The target is a cupin type-2 domain-containing protein, and the sequence used here may be just one domain of it.

Target sequence: MDIIKNGAKPTAEGPADYFTGSVAINAPFQASEPARVGGATVSFQPAARTAWHTHPLGQTLIVTEGEGLVQEWGKEAQVISKGDIIWIRPGVKHWHGASSTCAMTHIAIAESLEGKAVDWLEHVSDEQYPQ

Its site combines loop residues, including A8 to E13, P15, Y18, F19, P28, Q30 and G115 to V118, with strand residues I25, G39, A40, V42 and W120. The binder is a 119-residue nanobody, numbered sequentially along its chain.

Starting nanobody: QVQLQESGGGLVQAGGSLRLSCAASGSTSSIIIMGWYRQAPGKLRELVAAINRRGITSYADSVKGRFTISRDNAKNTVYLQMNSLKAEDTAVYYCNAFSLTRSGFEDYWGQGTQVTVSS

The two are predicted to dock like this:
Amino acid sequence: MDIIKNGAKPTAEGPADYFTGSVAINAPFQASEPARVGGATVSFQPAARTAWHTHPLGQTLIVTEGEGLVQEWGKEAQVISKGDIIWIRPGVKHWHGASSTCAMTHIAIAESLEGKAVDWLEHVSDEQYPQ
Amino acid sequence: QVQLQESGGGLVQAGGSLRLSCAASGSTSSIIIMGWYRQAPGKLRELVAAINRRGITSYADSVKGRFTISRDNAKNTVYLQMNSLKAEDTAVYYCNAFSLTRSGFEDYWGQGTQVTVSS
């Protein structure tokens, strides 16, 4: 049994390859085989967001603080807030992040399929991002 | 792939000092956090100290003020300076690296180095 105490790991910055704006990654974890689950707590400053991406086995988001956005490619962005649980189905191109005016924190959980939990695509441009 | 090479463990008297090193090789640009864990017989493995790419650190309460984690970016190496060592610090110390890659999070461990603090 491993316990990661709250605040035991320093905050890591979300790499610019996969994020726009100021993004903090806290408490990242990855299960050992035969389990395939991994995740982190991710905090977004206003207007910060992921790139467009897919998950081969889907992704669960659990909003723990603030107000954010999630959008499937070709559909309207949806507002998400504290207590919401979001299930993104396998292969669905999407992004998530904070609203333009409010920071947001969520837990992200995904499983790996053959060593891959995510496929990162292009950044969400300022024109695509709802104001 | 990331490989971690630990060094610097050994036997030391109480009140003494040791410096552990962890050299990372391979896909080191994807590493977002490095740290040191320790495990004594019959105890849970605990996070001792961690450092991110910008040099921001954190410490377990039991080592705060005595241990210092630092990094040398040119060598992809993380150090744990352990001062004022106590018998309670006796454990196997493991280097850990957490990466975010195109494929997601990846977790890497060293093989461990023994630290023994004698009275």

All structures and binding effects here are computed, not measured. Each mutant carries substitutions in the binder and is compared with the running best, initially the starting nanobody.

## Mutant 1

In the model, I32A, G104F and F105R render the binder less sticky toward the target. In CDR1, I32 rests on target A12 and I25, whereas alanine only grazes A12. In CDR3, F105 covers target I25, P28, G39 and A40, a largely nonpolar patch that arginine hardly engages. F104 picks up target G115, apparently too little to compensate.

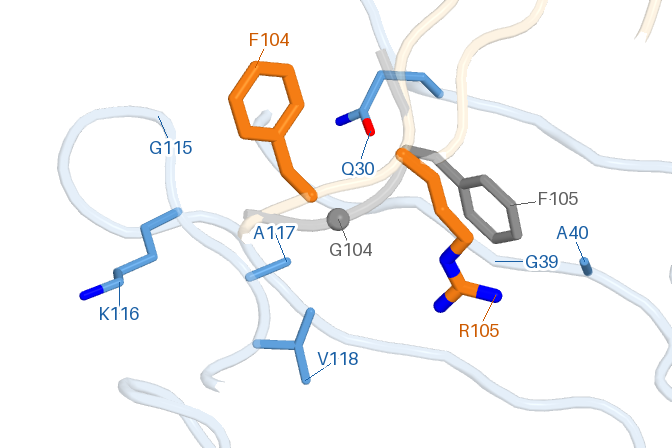
F105R and G104F near target Q30, G39, A40 and G115 to V118, with old side chains gray, new ones orange and target residues blue. These views use one predicted model apiece and draw its polar contacts as dashes; the description keeps to bonds found in a majority of the models.

## Mutant 2

On this prediction, F98I and T101I, both in CDR3, would make binding weaker. The F98 ring spans target P28, F29 and Q30, while isoleucine keeps only P28. Position 101 merely brushes target Y18 and W120 with either side chain, so the lost ring is the likelier cause.

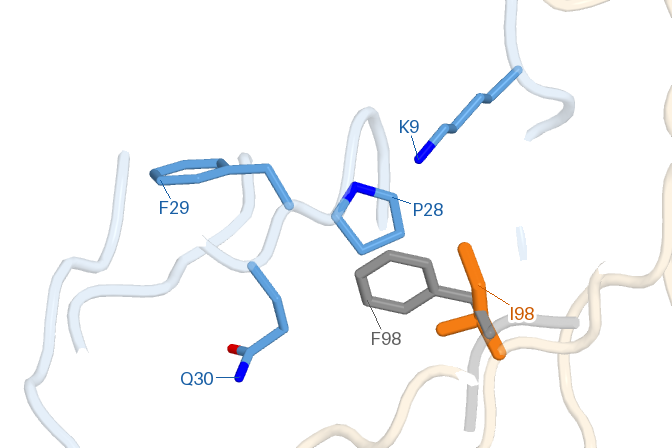
F98I with target K9, P28, F29 and Q30.

## Mutant 3

The mutant with I33Y and T101L shows a large predicted loss of affinity. In CDR1, I33 sits against target P10, A12 and P28. Tyrosine keeps P28 and hydrogen-bonds to K9 but gives up P10 and A12, and neighboring binder I32 loses target I25. The ring may be too bulky here. L101 remains peripheral.

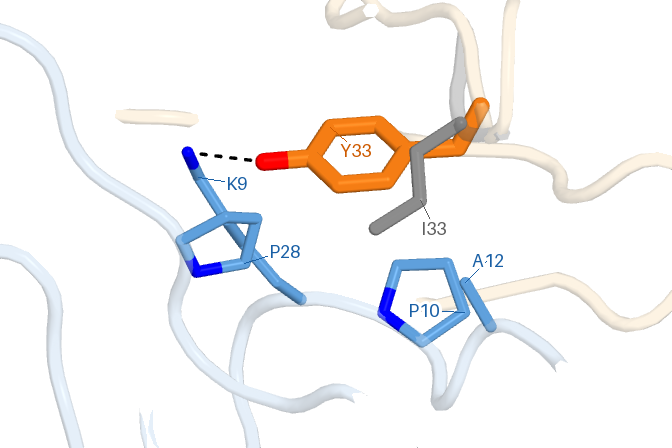
I33Y with target K9, P10, A12 and P28.

## Mutant 4

R102K and D107E, both in CDR3, leave the modelled binder stickier. Lysine retains the packing and backbone hydrogen bond with target Y18 but drops arginine's bond to the W120 backbone. E107 touches target Q30 less than aspartate does. These contacts do not explain the gain. Both substitutions enter the running best.

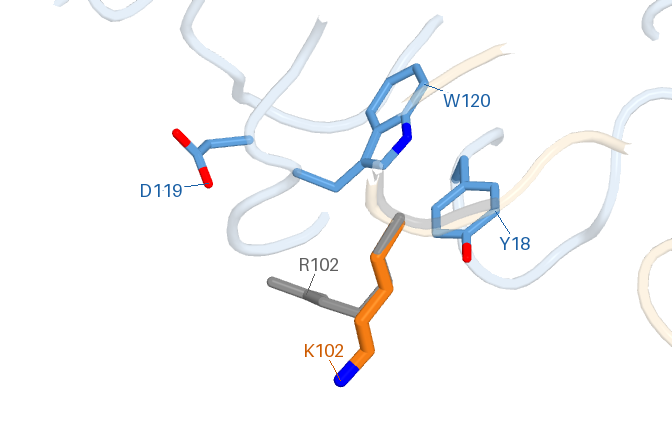
R102K with target Y18, D119 and W120.

## Mutant 5

I33S and T57Q are expected to weaken binding. Isoleucine's packing on target A12 and P28 disappears with the small, polar serine. In CDR2, position 57 loses only a glancing touch on target P10, which points to position 33 as the more probable cause.

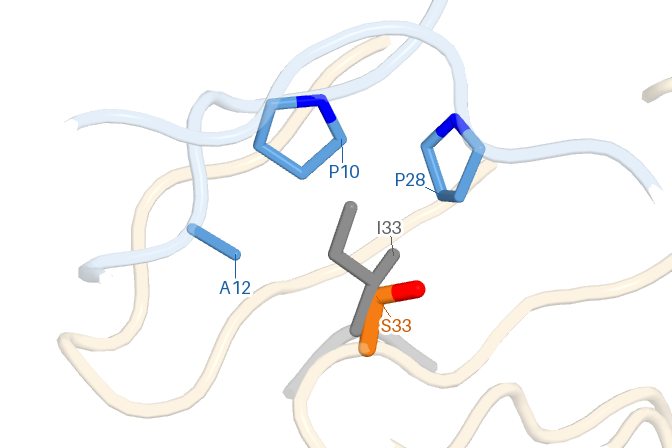
I33S with target P10, A12 and P28.

## Mutant 6

With I51F and F98Y, predicted affinity falls. Position 51 in CDR2 stays at the fringe of target P10. Y98 keeps target P28 and F29 and hydrogen-bonds to the F29 backbone, but loses Q30. Packing also grows elsewhere, so the contacts give no clear reason for the decline.

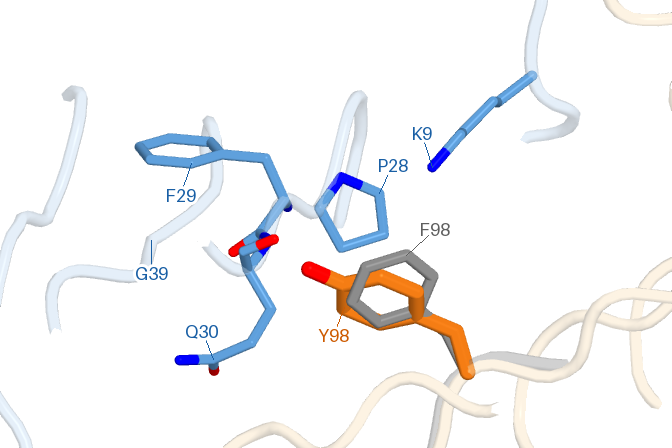
F98Y with target K9, P28, F29, Q30 and G39.

## Mutant 7

F98L and S103R make the binder less sticky in the model. Leucine holds target P28 but loses F29 and Q30. In CDR3, R103 preserves serine's contacts with target K116 and A117 and adds hydrogen bonds to the E114 and G115 backbone. The lost aromatic packing may outweigh these, and the salt bridge from framework R45 to target D2 also goes.

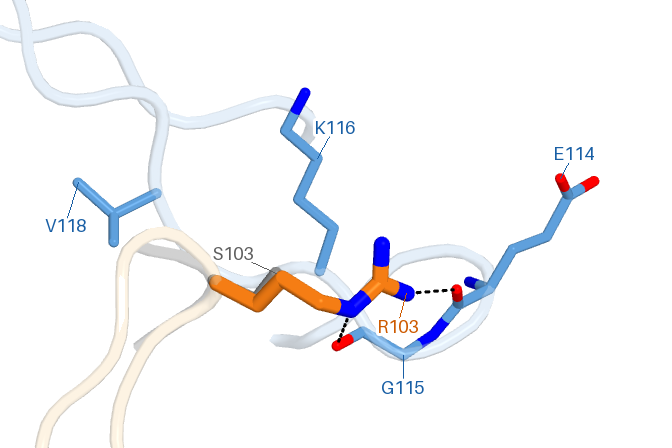
S103R with target E114, G115, K116 and V118.

## Mutant 8

On this prediction, I32L and S103R would strengthen binding. Leucine stays hydrophobic and keeps target A12, exchanging I25 for P15. R103 still lies against target K116, and its backbone now pairs with V118 as well as A117. Since S103R also appears in mutant 7, the accompanying substitution evidently matters, though neither is tested alone. Both are carried forward.

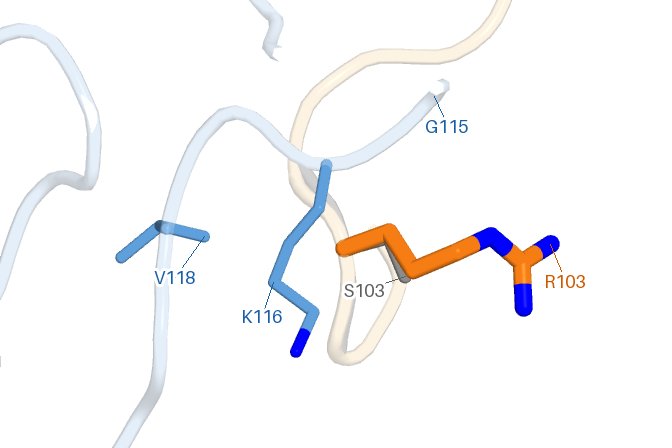
S103R with target G115, K116 and V118.

## Mutant 9

Combining F98L and E106F gives a steep drop in predicted affinity. Leucine again retains only target P28 out of the ring's contacts. In CDR3, F106 skims target G115 just as glutamate does, so it adds hydrophobic surface with little to bury it against. Binder I33, R54 and L100 also lose some packing.

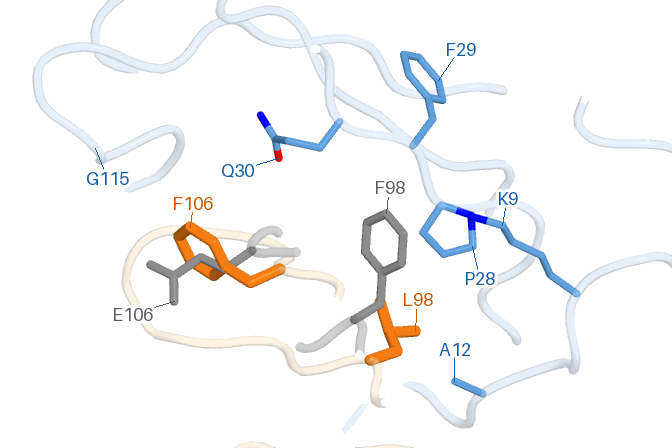
F98L and E106F with target K9, A12, P28, F29, Q30 and G115.

## Mutant 10

In the model, R54K and I56R, both in CDR2, leave the binder about as sticky as before. Lysine reproduces arginine's packing and salt bridge with target E13, suggesting that either positive side chain serves. R56 settles more closely on target P10 than isoleucine, without evident benefit. The running best is unchanged.

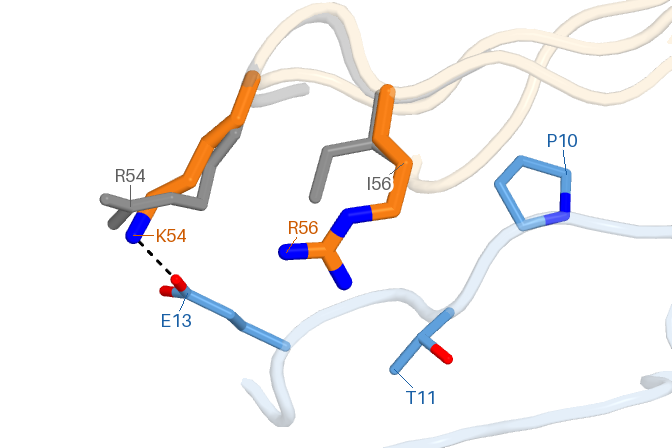
R54K and I56R with target P10, T11 and E13.

## Mutant 11

L100E and R103T would make binding much weaker, by this prediction. In CDR3, L100 lies against target P15, Y18 and F19. Glutamate loses F19 and puts a charge among nonpolar rings, a plausible penalty. T103 keeps arginine's contacts with target K116, A117 and V118, although binder T101 loses its backbone hydrogen bond to target W120.

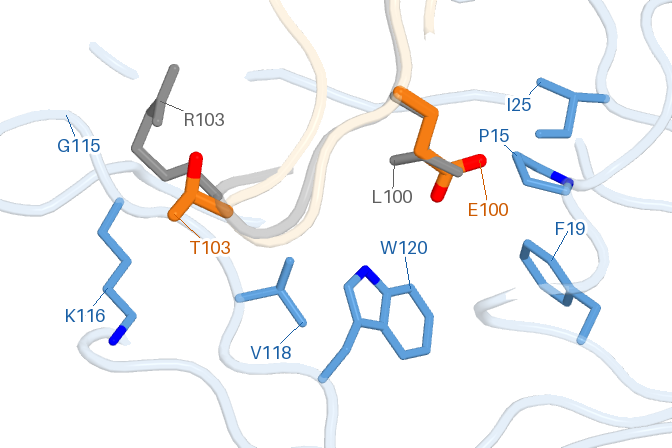
R103T and L100E with target P15, F19, I25, G115, K116, V118 and W120.

## Mutant 12

The mutant with I33T, S58E and K102G gains predicted affinity. T33 keeps target A12 but releases P10 and P28. In CDR2, E58 trades serine's hydrogen bond to the target A8 backbone for one to the T11 backbone, and packs on P10. G102 leaves target Y18 and pairs its backbone with A117 and V118, perhaps helped by glycine's flexibility.

Binder F98 also gains target A12 and I25, while the R45 salt bridge and binder N52's contacts with target P10 and T11 disappear. No single substitution can be credited, and all three join the running best.

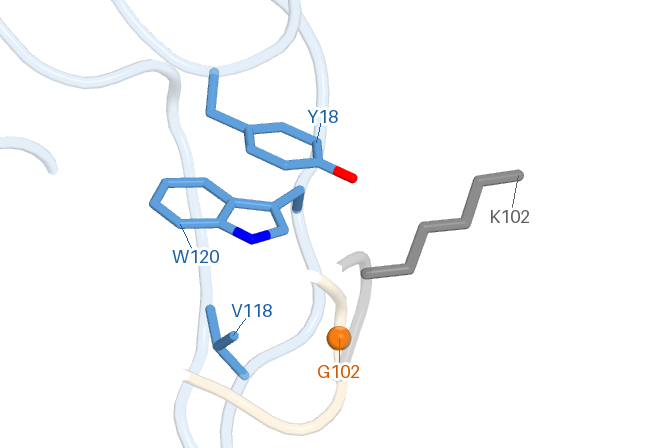
K102G with target Y18, V118 and W120.

## Mutant 13

E58I and E107D render the modelled binder less sticky. Isoleucine keeps target P10, but its side chain cannot replace the hydrogen bond to T11. In the running best, E107 now packs against target K9 and forms a salt bridge with it. The shorter aspartate keeps the bridge but loses the packing. Either loss could contribute.

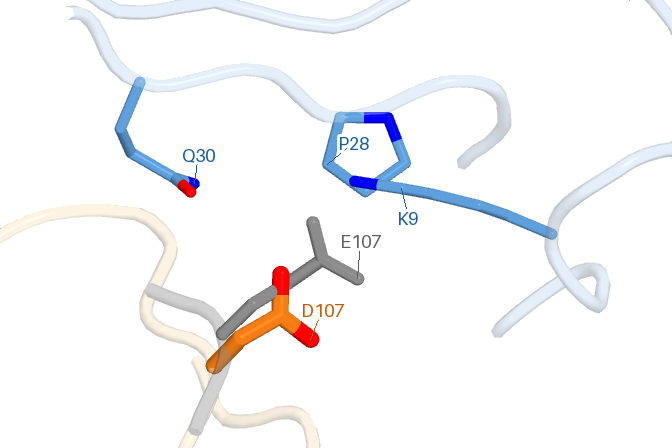
E107D with target K9, P28 and Q30.

## Mutant 14

L32A and F105L are predicted to weaken binding greatly. Alanine replaces leucine's packing on target A12 and P15 with faint touches on A12 and E13. L105 keeps target A40 but loses I25 and G39. Both residues remain nonpolar, which suggests that size and shape matter as well.

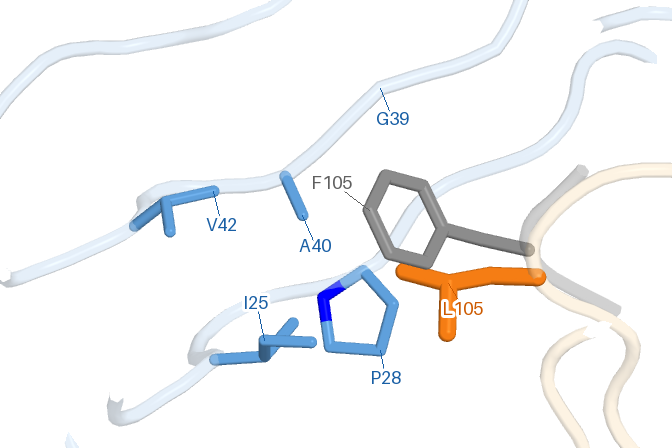
F105L with target I25, P28, G39, A40 and V42.

## Mutant 15

With L32Y and E107R, predicted affinity falls sharply. The model cannot place the binder reliably, so the new contacts are unknown. Tyrosine might crowd the space that leucine fills beside target A12 and P15, and arginine might repel target K9, glutamate's salt-bridge partner.

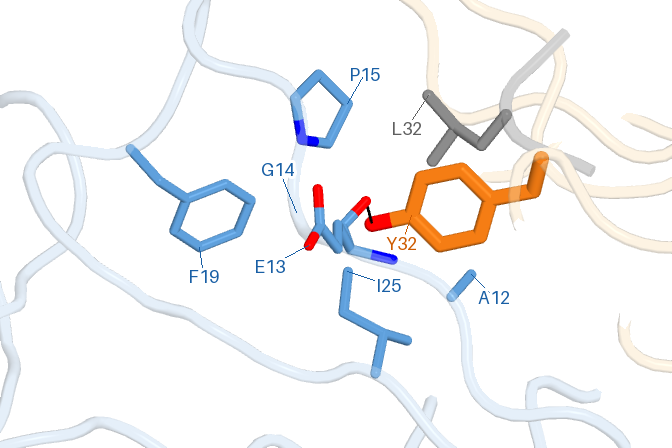
L32Y with target A12, E13, G14, P15, F19 and I25.

## What the target wants

The best design overall is mutant 12, which differs from the start by I32L, I33T, S58E, R102G, S103R and D107E. It is predicted to bind far better than the starting nanobody, and its interface is modelled with confidence.

Final nanobody: QVQLQESGGGLVQAGGSLRLSCAASGSTSSILTMGWYRQAPGKLRELVAAINRRGITEYADSVKGRFTISRDNAKNTVYLQMNSLKAEDTAVYYCNAFSLTGRGFEEYWGQGTQVTVSS

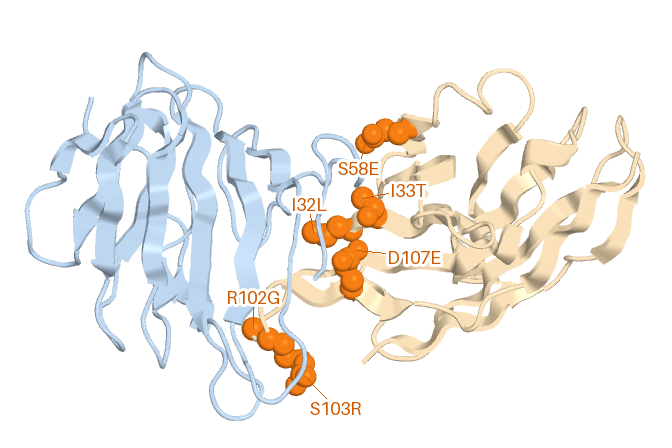
The final complex, with the target pale blue, the binder pale orange and side chains that differ from the start as orange spheres.

The predictions favor a hydrophobic center, though every inference rests on combined substitutions. Binder F98 covers target A12, I25 and P28, and binder F105 covers I25, G39 and A40. Every mutant replacing either phenylalanine fares worse. Leucine suits position 32, against target A12 and P15, and position 100, against P15, Y18, F19 and W120. Position 33 appears to suit a compact branched residue, threonine or isoleucine, while binder L47 and A50 rest on target P10.

Around this center, the predictions favor a positive residue at 54 for target E13, glutamate at 107 for K9, and glutamate at 58 for P10 and the T11 backbone. In CDR3, the backbone of T101 bonds to target W120, and that of G102 to A117 and V118.

They argue against alanine or tyrosine at 32, serine or tyrosine at 33, charge at 100 or 105, smaller aliphatic residues at 98 or 105, and a positive charge at 107.